# Fitting a nanobody to a ribbon-helix-helix protein

A protein surface that mixes hydrocarbon with charge sets a binder a double task: cover the nonpolar groups without stripping water from polar groups that then find no partner. The site here, a largely helical surface on the 56B-like ribbon-helix-helix domain-containing protein from Nostocaceae, is such a mixture. Nothing has been tested at the bench, so all structures and effects on binding are a model's predictions.

The target sequence, possibly a single domain of the protein: MTVANNEITEFTVVKGTIPKSLKIQFKVFCVKKNLEMSEVLETLIKQWIQTGATIPQLSSHLVQDELEEIKGYIPKNLKYQFKVLCKQKQVTMRSVLYALITKLMEKDSFRE

The starting nanobody: EVQLVESGGGVVQPGRSLRLSCAASGFPIEYRYMHWVRQAPGKGLEWIGNIFFLGVTEYNPSLKSLVTISRDDSTNTLYLQMNSLRAEDTAIYYCAKSSPGAGTGTNIGYLPYWGKGTLVTVSS

In silico complex, binder last:
Amino acid sequence: MTVANNEITEFTVVKGTIPKSLKIQFKVFCVKKNLEMSEVLETLIKQWIQTGATIPQLSSHLVQDELEEIKGYIPKNLKYQFKVLCKQKQVTMRSVLYALITKLMEKDSFRE
Amino acid sequence: EVQLVESGGGVVQPGRSLRLSCAASGFPIEYRYMHWVRQAPGKGLEWIGNIFFLGVTEYNPSLKSLVTISRDDSTNTLYLQMNSLRAEDTAIYYCAKSSPGAGTGTNIGYLPYWGKGTLVTVSS
Repeated sequence: MTVANNEITEFTVVKGTIPKSLKIQFKVFCVKKNLEMSEVLETLIKQWIQTGATIPQLSSHLVQDELEEIKGYIPKNLKYQFKVLCKQKQVTMRSVLYALITKLMEKDSFRE
Repeated sequence: EVQLVESGGGVVQPGRSLRLSCAASGFPIEYRYMHWVRQAPGKGLEWIGNIFFLGVTEYNPSLKSLVTISRDDSTNTLYLQMNSLRAEDTAIYYCAKSSPGAGTGTNIGYLPYWGKGTLVTVSS
């Protein structure tokens, strides 16, 4: 069953920098739940925006590993909104992504 | 296999509220885009909205003030709350599931799994 979507959504890259152990944990989570990493990153950003874009509590004492890059592809208009809000809140997109992934992995470990 | 069964339709008076249910089986709805779509008599399909991981919802802007999508992961059931119903809300209401990794989740051209629908008639 098909409904024509005449608007083409452009996707663009968004990048984060996270500890190696967290990146492995996140990748394992995505595989286990049959989720694409880009879908999860998009959802985390949407949730953050919809819930008031509150500045995440990021614990710097959690960093024990080498930091590694993670990337995903999200709608261009979503990235623009994300970038604008991050600038307004005086945080970086990378730091917010780090915090959002950290919170997601903490929530997932409680559910197991 | 994947099954989607809508319920809760019927005849309601204008101005009233109605909650539709979609019982899903064969997969956990928590980790999939789930959609509500409707088709009024003689009209094409109209996307209502979706819900995805973490409970994040998106709505058709023209319907956003009238509807709320929710789910109960423990019963694997999707809900559509409709308020202030009008005659033009008369339609067959379907729930639908996207494939895993099916892109943006707003691409309703890739909804391979549909329920049979439940009829809502708004009539005085």

Residues are numbered sequentially along each chain, not by an antibody scheme. The nanobody's binding loops are CDR1, CDR2 and CDR3. Each variant is made from and compared with the baseline, the best design so far, which is initially the starting nanobody.

## CDR3 and the target's N-terminus

The first variant changes Ile108 to Phe in CDR3, and the edit is predicted to be neutral. Isoleucine rests against target Val3, whereas the phenyl ring only grazes it. That contact seems to count for little, and with nothing gained the baseline keeps Ile108.

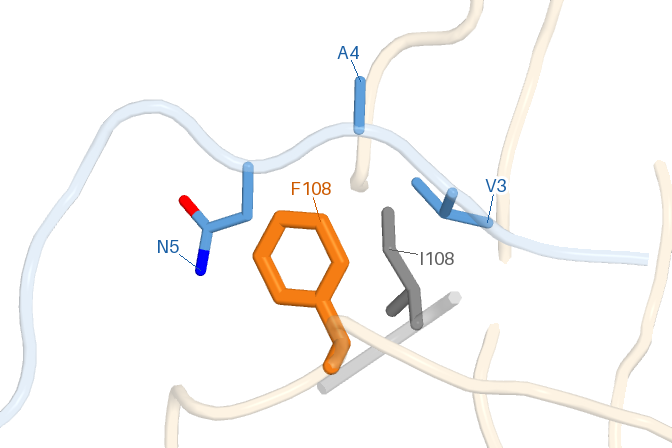
Ile108 to Phe near target Val3, Ala4 and Asn5, with the old side chain in gray, the new one in orange and target residues in blue. These views use one predicted model apiece and draw its polar contacts as dashes; a bond that most other predictions lack is treated as absent in the text.

Nearby, Thr106 to Ser leaves predicted affinity about the same. Both side chains make only glancing contact with target Asn5, so the missing methyl group has little apparent role in this setting. Binder Leu45, in the framework, also loses touch with target Val3. The baseline is unchanged.

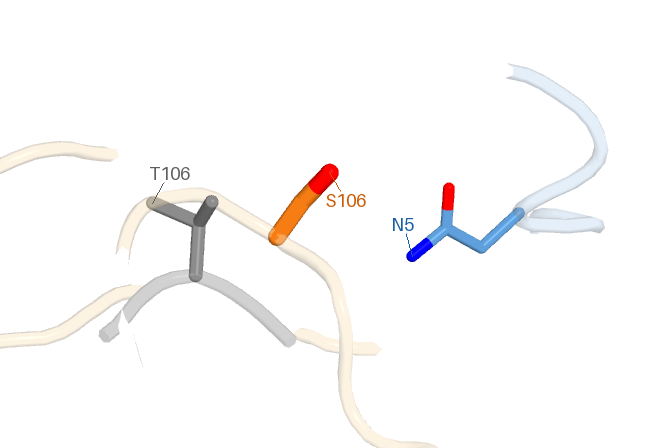
Thr106 to Ser beside target Asn5.

## CDR1 and CDR2 against the helices

In CDR2, Phe53 to Lys is predicted to be severely damaging. The phenyl ring lies against target Phe29 and Leu104, both hydrophobic helix residues, and with lysine the model cannot place the nanobody reliably. A likely reason is that the ammonium group would have to shed water in a nonpolar patch. Phe53 stays.

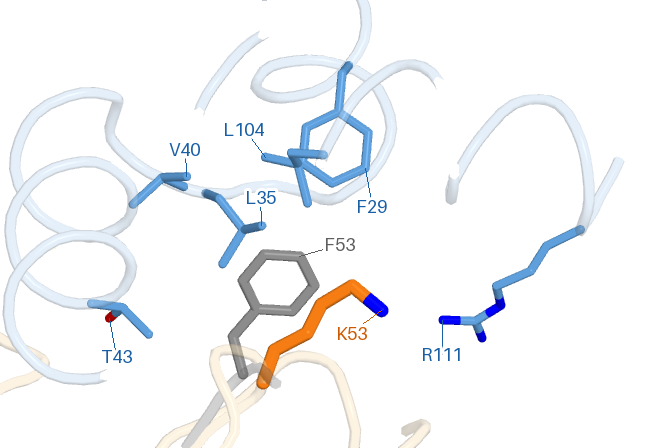
Phe53 to Lys, overlaid on the baseline's pose, among target Phe29, Leu35, Val40 and Leu104.

Val56 to Pro, further along CDR2, is predicted to be tolerated. Valine touches target Thr43, Lys46 and Gln47, and proline keeps Lys46 and Gln47. Meanwhile binder Phe53 gains contact with target Leu35 and a backbone hydrogen bond to target Thr43, and binder Val37 reaches target Val3. Proline's compact ring plausibly supplies about as much hydrocarbon as valine, but it brings no advantage and is not adopted.

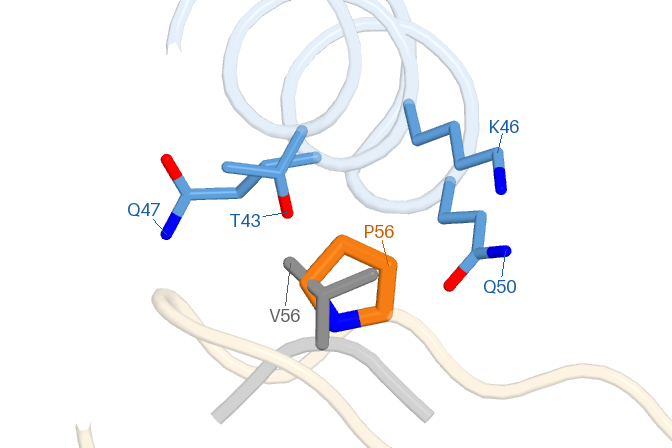
Val56 to Pro against target Thr43, Lys46, Gln47 and Gln50.

The next variant combines Glu30 to Asp in CDR1 with Leu54 to Asn in CDR2, and the calculation strongly disfavors it. In the baseline, Glu30 forms a salt bridge with target Arg111, while Leu54 leans on target Thr43 and Gln47. The variant has no dependable modelled placement. Aspartate may fall short of the arginine, or the polar amide may be a poor substitute for leucine, but the effects cannot be separated. Neither edit is kept.

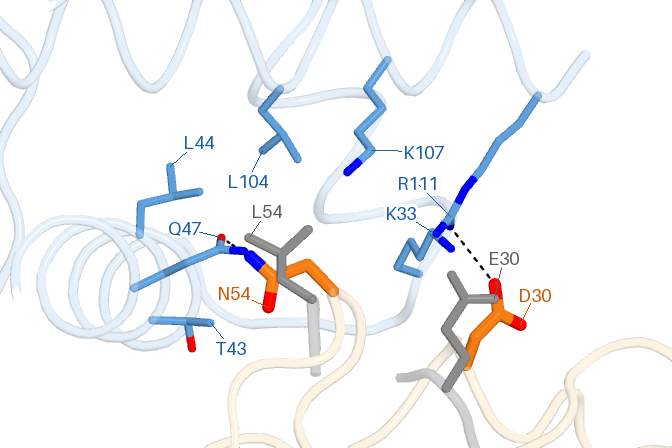
Glu30 to Asp and Leu54 to Asn, with target residues including Thr43, Gln47 and Arg111.

With Val56 to Ala, predicted affinity is far lower. Valine's contacts with target Thr43, Lys46 and Gln47 give way to an uncertain binding arrangement. Since proline is tolerated here, the likely trouble is that a lone methyl group covers too little of the helix. Val56 is retained.

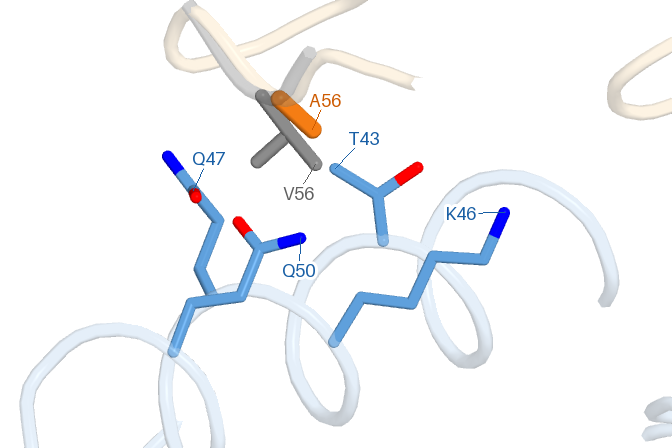
Val56 to Ala near target Thr43, Lys46, Gln47 and Gln50.

## Along the helix bearing target Glu42 and Lys46

Changing Thr104 to Val in CDR3 makes no appreciable difference to the modelled interaction. Replacing the hydroxyl with a methyl turns a marginal contact with target Glu42 into a closer one, while binder Leu45 and Ile108 both come away from target Val3. These shifts may cancel, or each may be minor. The baseline stands.

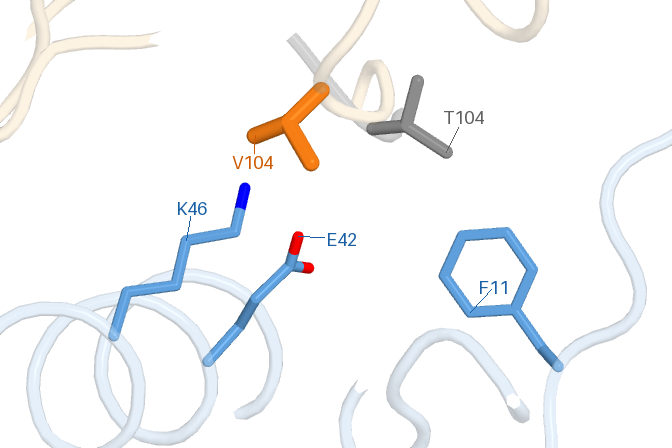
Thr104 to Val near target Phe11, Glu42 and Lys46.

Leu54 to Glu, in CDR2, is predicted to be highly deleterious. Leucine lies across target Thr43 and Gln47, but the glutamate variant finds no well-defined position on the target. Those target residues are polar, yet they also offer carbon surface, which a nonpolar side chain can probably cover more cheaply than a carboxylate. This reading also fits the earlier variant containing Asn54. Leucine remains.

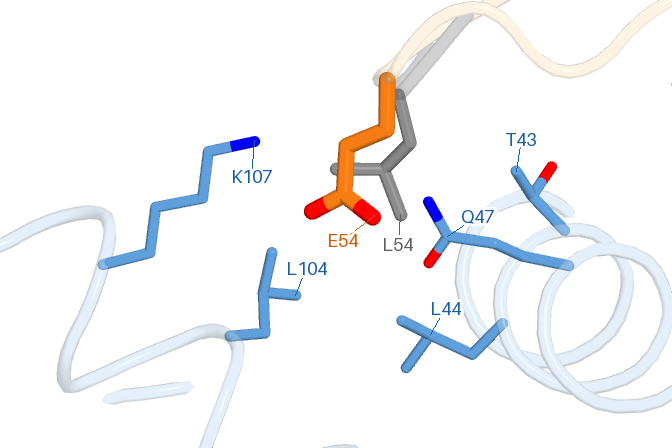
Leu54 to Glu, overlaid on the baseline's pose, near target Thr43, Leu44, Gln47 and Leu104.

When Glu30 to Asp is paired with Tyr31 to Phe, both in CDR1, the modelled interaction gets much weaker. Baseline Glu30 pairs with target Arg111, and Tyr31 sits against target Lys33 and Leu35, just before this helix in the sequence. The variant's placement is too uncertain to assign contacts. Asp30 is common to both disfavored double edits, which casts suspicion on the shorter acid, but it is never tested alone and the missing tyrosine hydroxyl could also matter. Both edits are dropped.

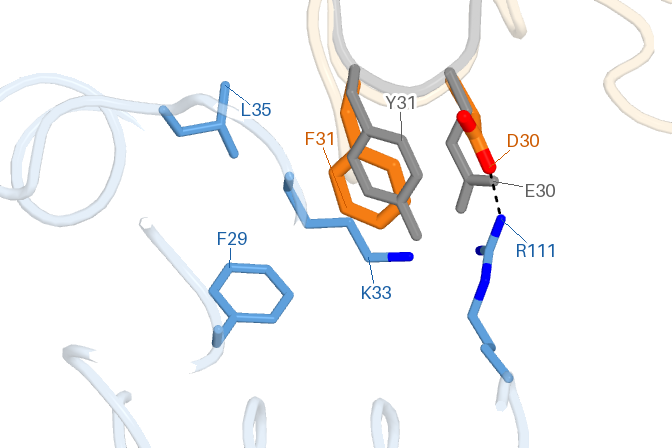
Glu30 to Asp and Tyr31 to Phe beside target Phe29, Lys33, Leu35 and Arg111.

At the end of CDR2, Glu58 to Tyr lowers predicted affinity. Glutamate both touches target Lys46 and forms a salt bridge with it. Tyrosine still touches the lysine and hydrogen-bonds to target Glu42, but the charge pair disappears, as does the backbone hydrogen bond from binder Thr57 to target Gln50. The new bond apparently does not repay those losses, so the baseline keeps Glu58.

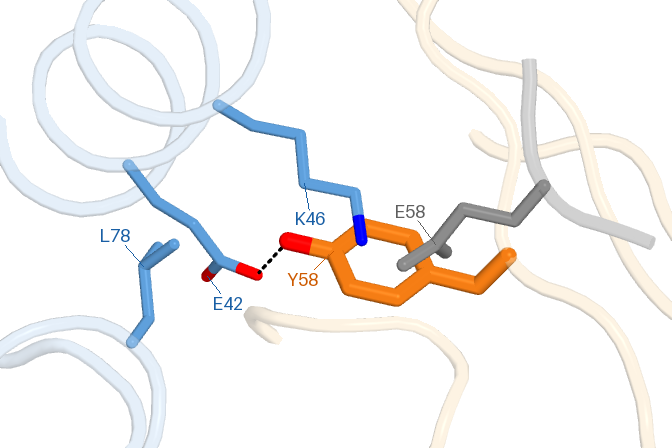
Glu58 to Tyr near target Glu42, Lys46 and Leu78.

In CDR3, Gly103 to Arg is predicted to be advantageous. Glycine, having no side chain, merely skims target Glu39. Arginine lies along target Phe11, Ser38 and Glu39, hydrogen-bonds to the backbones of target Ser38 and Tyr73, and forms a salt bridge with target Glu42. Its long stem and positive, hydrogen-donating tip appear well matched to this acidic stretch, outweighing the loss of contact between target Val3 and binder Leu45 and Ile108. This variant becomes the baseline.

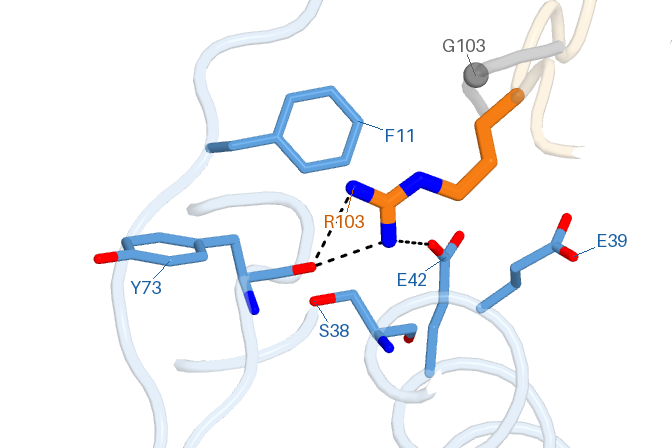
Gly103 to Arg among target Phe11, Ser38, Glu39, Glu42 and Tyr73.

## The CDR3 flanks and the CDR2 patch

Thr106 to Ser is now made with Arg103 present, and predicted affinity is higher. In this baseline, threonine rests on target Asn5 and hydrogen-bonds to it, while serine has no persistent target contact. The contacts therefore do not explain the gain. The same edit is neutral in the starting nanobody, which suggests that its effect depends on the rest of the loop. Ser106 joins Arg103 in the baseline.

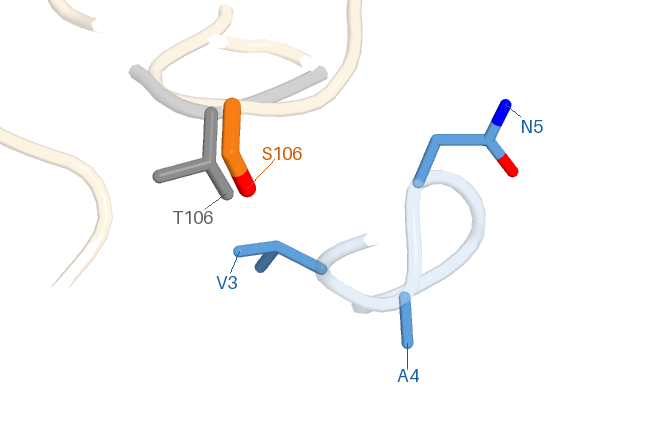
Thr106 to Ser near target Val3, Ala4 and Asn5.

Back in CDR2, Val56 to Tyr is disfavored by the calculation. Tyrosine keeps valine's contacts with target Thr43, Lys46 and Gln47 and adds Gln50. Binder Leu54 gains a backbone hydrogen bond to target Gln47 but leaves target Thr43, and binder Arg103 picks up a hydrogen bond to the backbone of target Ser38. Despite the added contacts, the bulky ring may disturb how CDR2 sits. Taken with alanine and proline, this points to a preference for medium size, and valine stays.

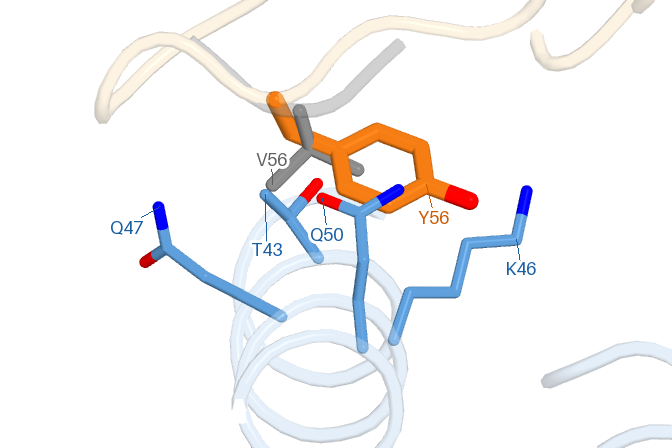
Val56 to Tyr against target Thr43, Lys46, Gln47 and Gln50.

Ser98 to Ala, at the base of CDR3, is predicted to be neutral. Neither residue engages the target consistently, so removing the hydroxyl seems to cost the interface nothing. The edit is not carried forward.

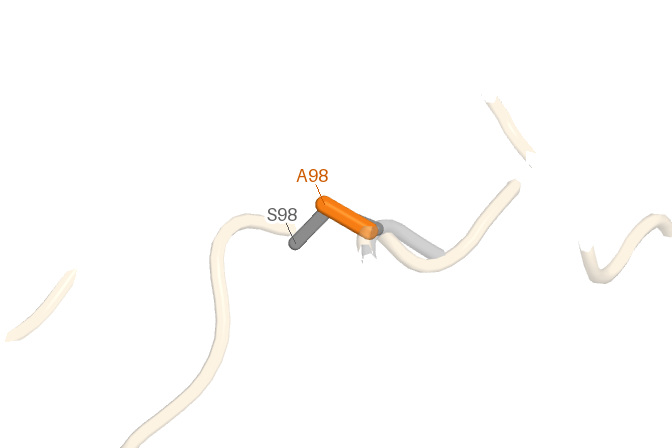
Ser98 to Ala, with no target residue near enough to be shown.

The modelled interaction is about as strong after Gly55 to Ala in CDR2. Although its neighbors touch the target, this position makes no lasting contact as either residue. The loop apparently has room for a methyl group, and the baseline keeps glycine.

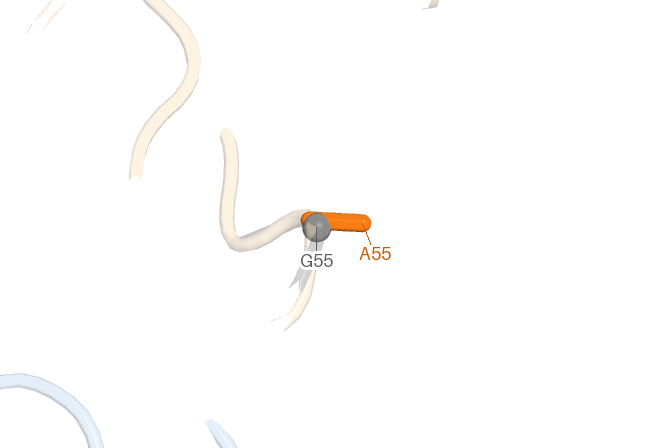
Gly55 to Ala, with no target residue close enough to appear.

Phe53 to Met together with Glu58 to Asp, both in CDR2, is predicted to be beneficial. In this baseline, Phe53 touches target Phe29, Thr43 and Leu104. Methionine gives up Leu104 but adds target Leu35 and Val40, perhaps because a flexible chain follows the patch more closely than a rigid ring. Asp58 preserves the salt bridge with target Lys46. Elsewhere, binder Tyr31 gains a hydrogen bond to target Arg111, and binder Leu54 loses contact with target Thr43. Neither edit is tested alone, so the credit belongs to the pair, and both enter the baseline.

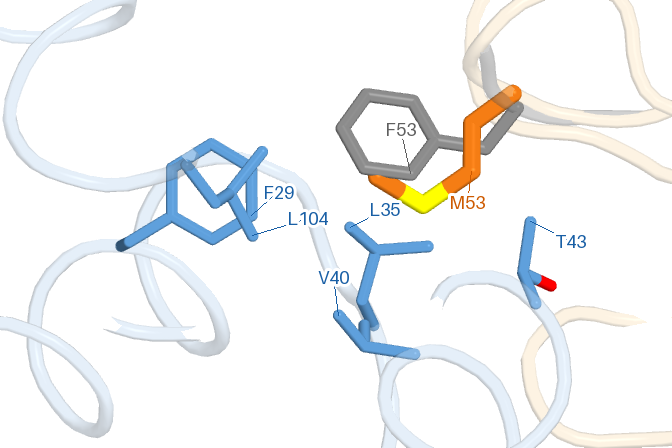
Phe53 to Met among target Phe29, Leu35, Val40, Thr43 and Leu104.

## The whole interface

The best design of the series carries Met53, Asp58, Arg103 and Ser106. The calculation favors it over the starting nanobody by a wide margin and models its interface with confidence.

Its sequence: EVQLVESGGGVVQPGRSLRLSCAASGFPIEYRYMHWVRQAPGKGLEWIGNIFMLGVTDYNPSLKSLVTISRDDSTNTLYLQMNSLRAEDTAIYYCAKSSPGARTGSNIGYLPYWGKGTLVTVSS

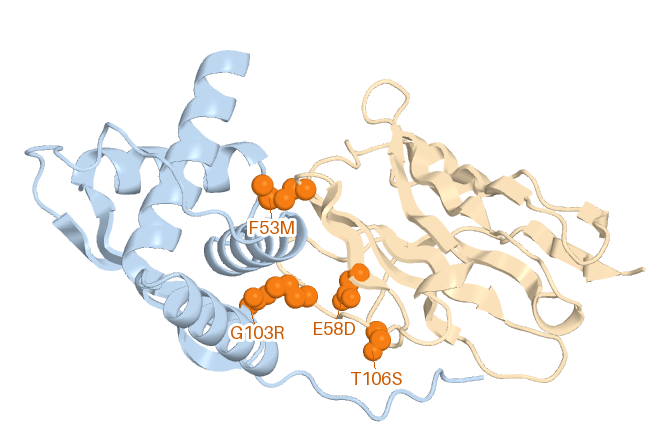
The final complex, with the target in pale blue, the nanobody in pale orange and the side chains that differ from the start as orange spheres.

The predictions favor a nonpolar center in CDR2, laid against the target's helices. Binder position 53 suits a hydrophobic side chain, Phe or Met, beside target Phe29, with binder Phe52 covering target Leu35, Glu39 and Thr43. Position 54 suits leucine against target Gln47. Position 56 suits a medium nonpolar residue, Val or Pro, against target Lys46 and Gln47.

Around that center, the favored designs place complementary charges: Arg103 at target Glu42, an acid at position 58 for target Lys46, and Glu30 at target Arg111, with binder Tyr31 alongside. Serine is preferred at position 106 once Arg103 is present, for reasons that remain unclear. Contact with target Val3 appears dispensable, and the edits tried at binder positions 55, 98, 104 and 108 change little.

The predictions argue against lysine at binder position 53, glutamate at 54, anything as small as alanine or as large as tyrosine at 56, and giving up the acid at 58. Asp30, Phe31 and Asn54 also warrant caution, although the evidence against them comes only from paired edits.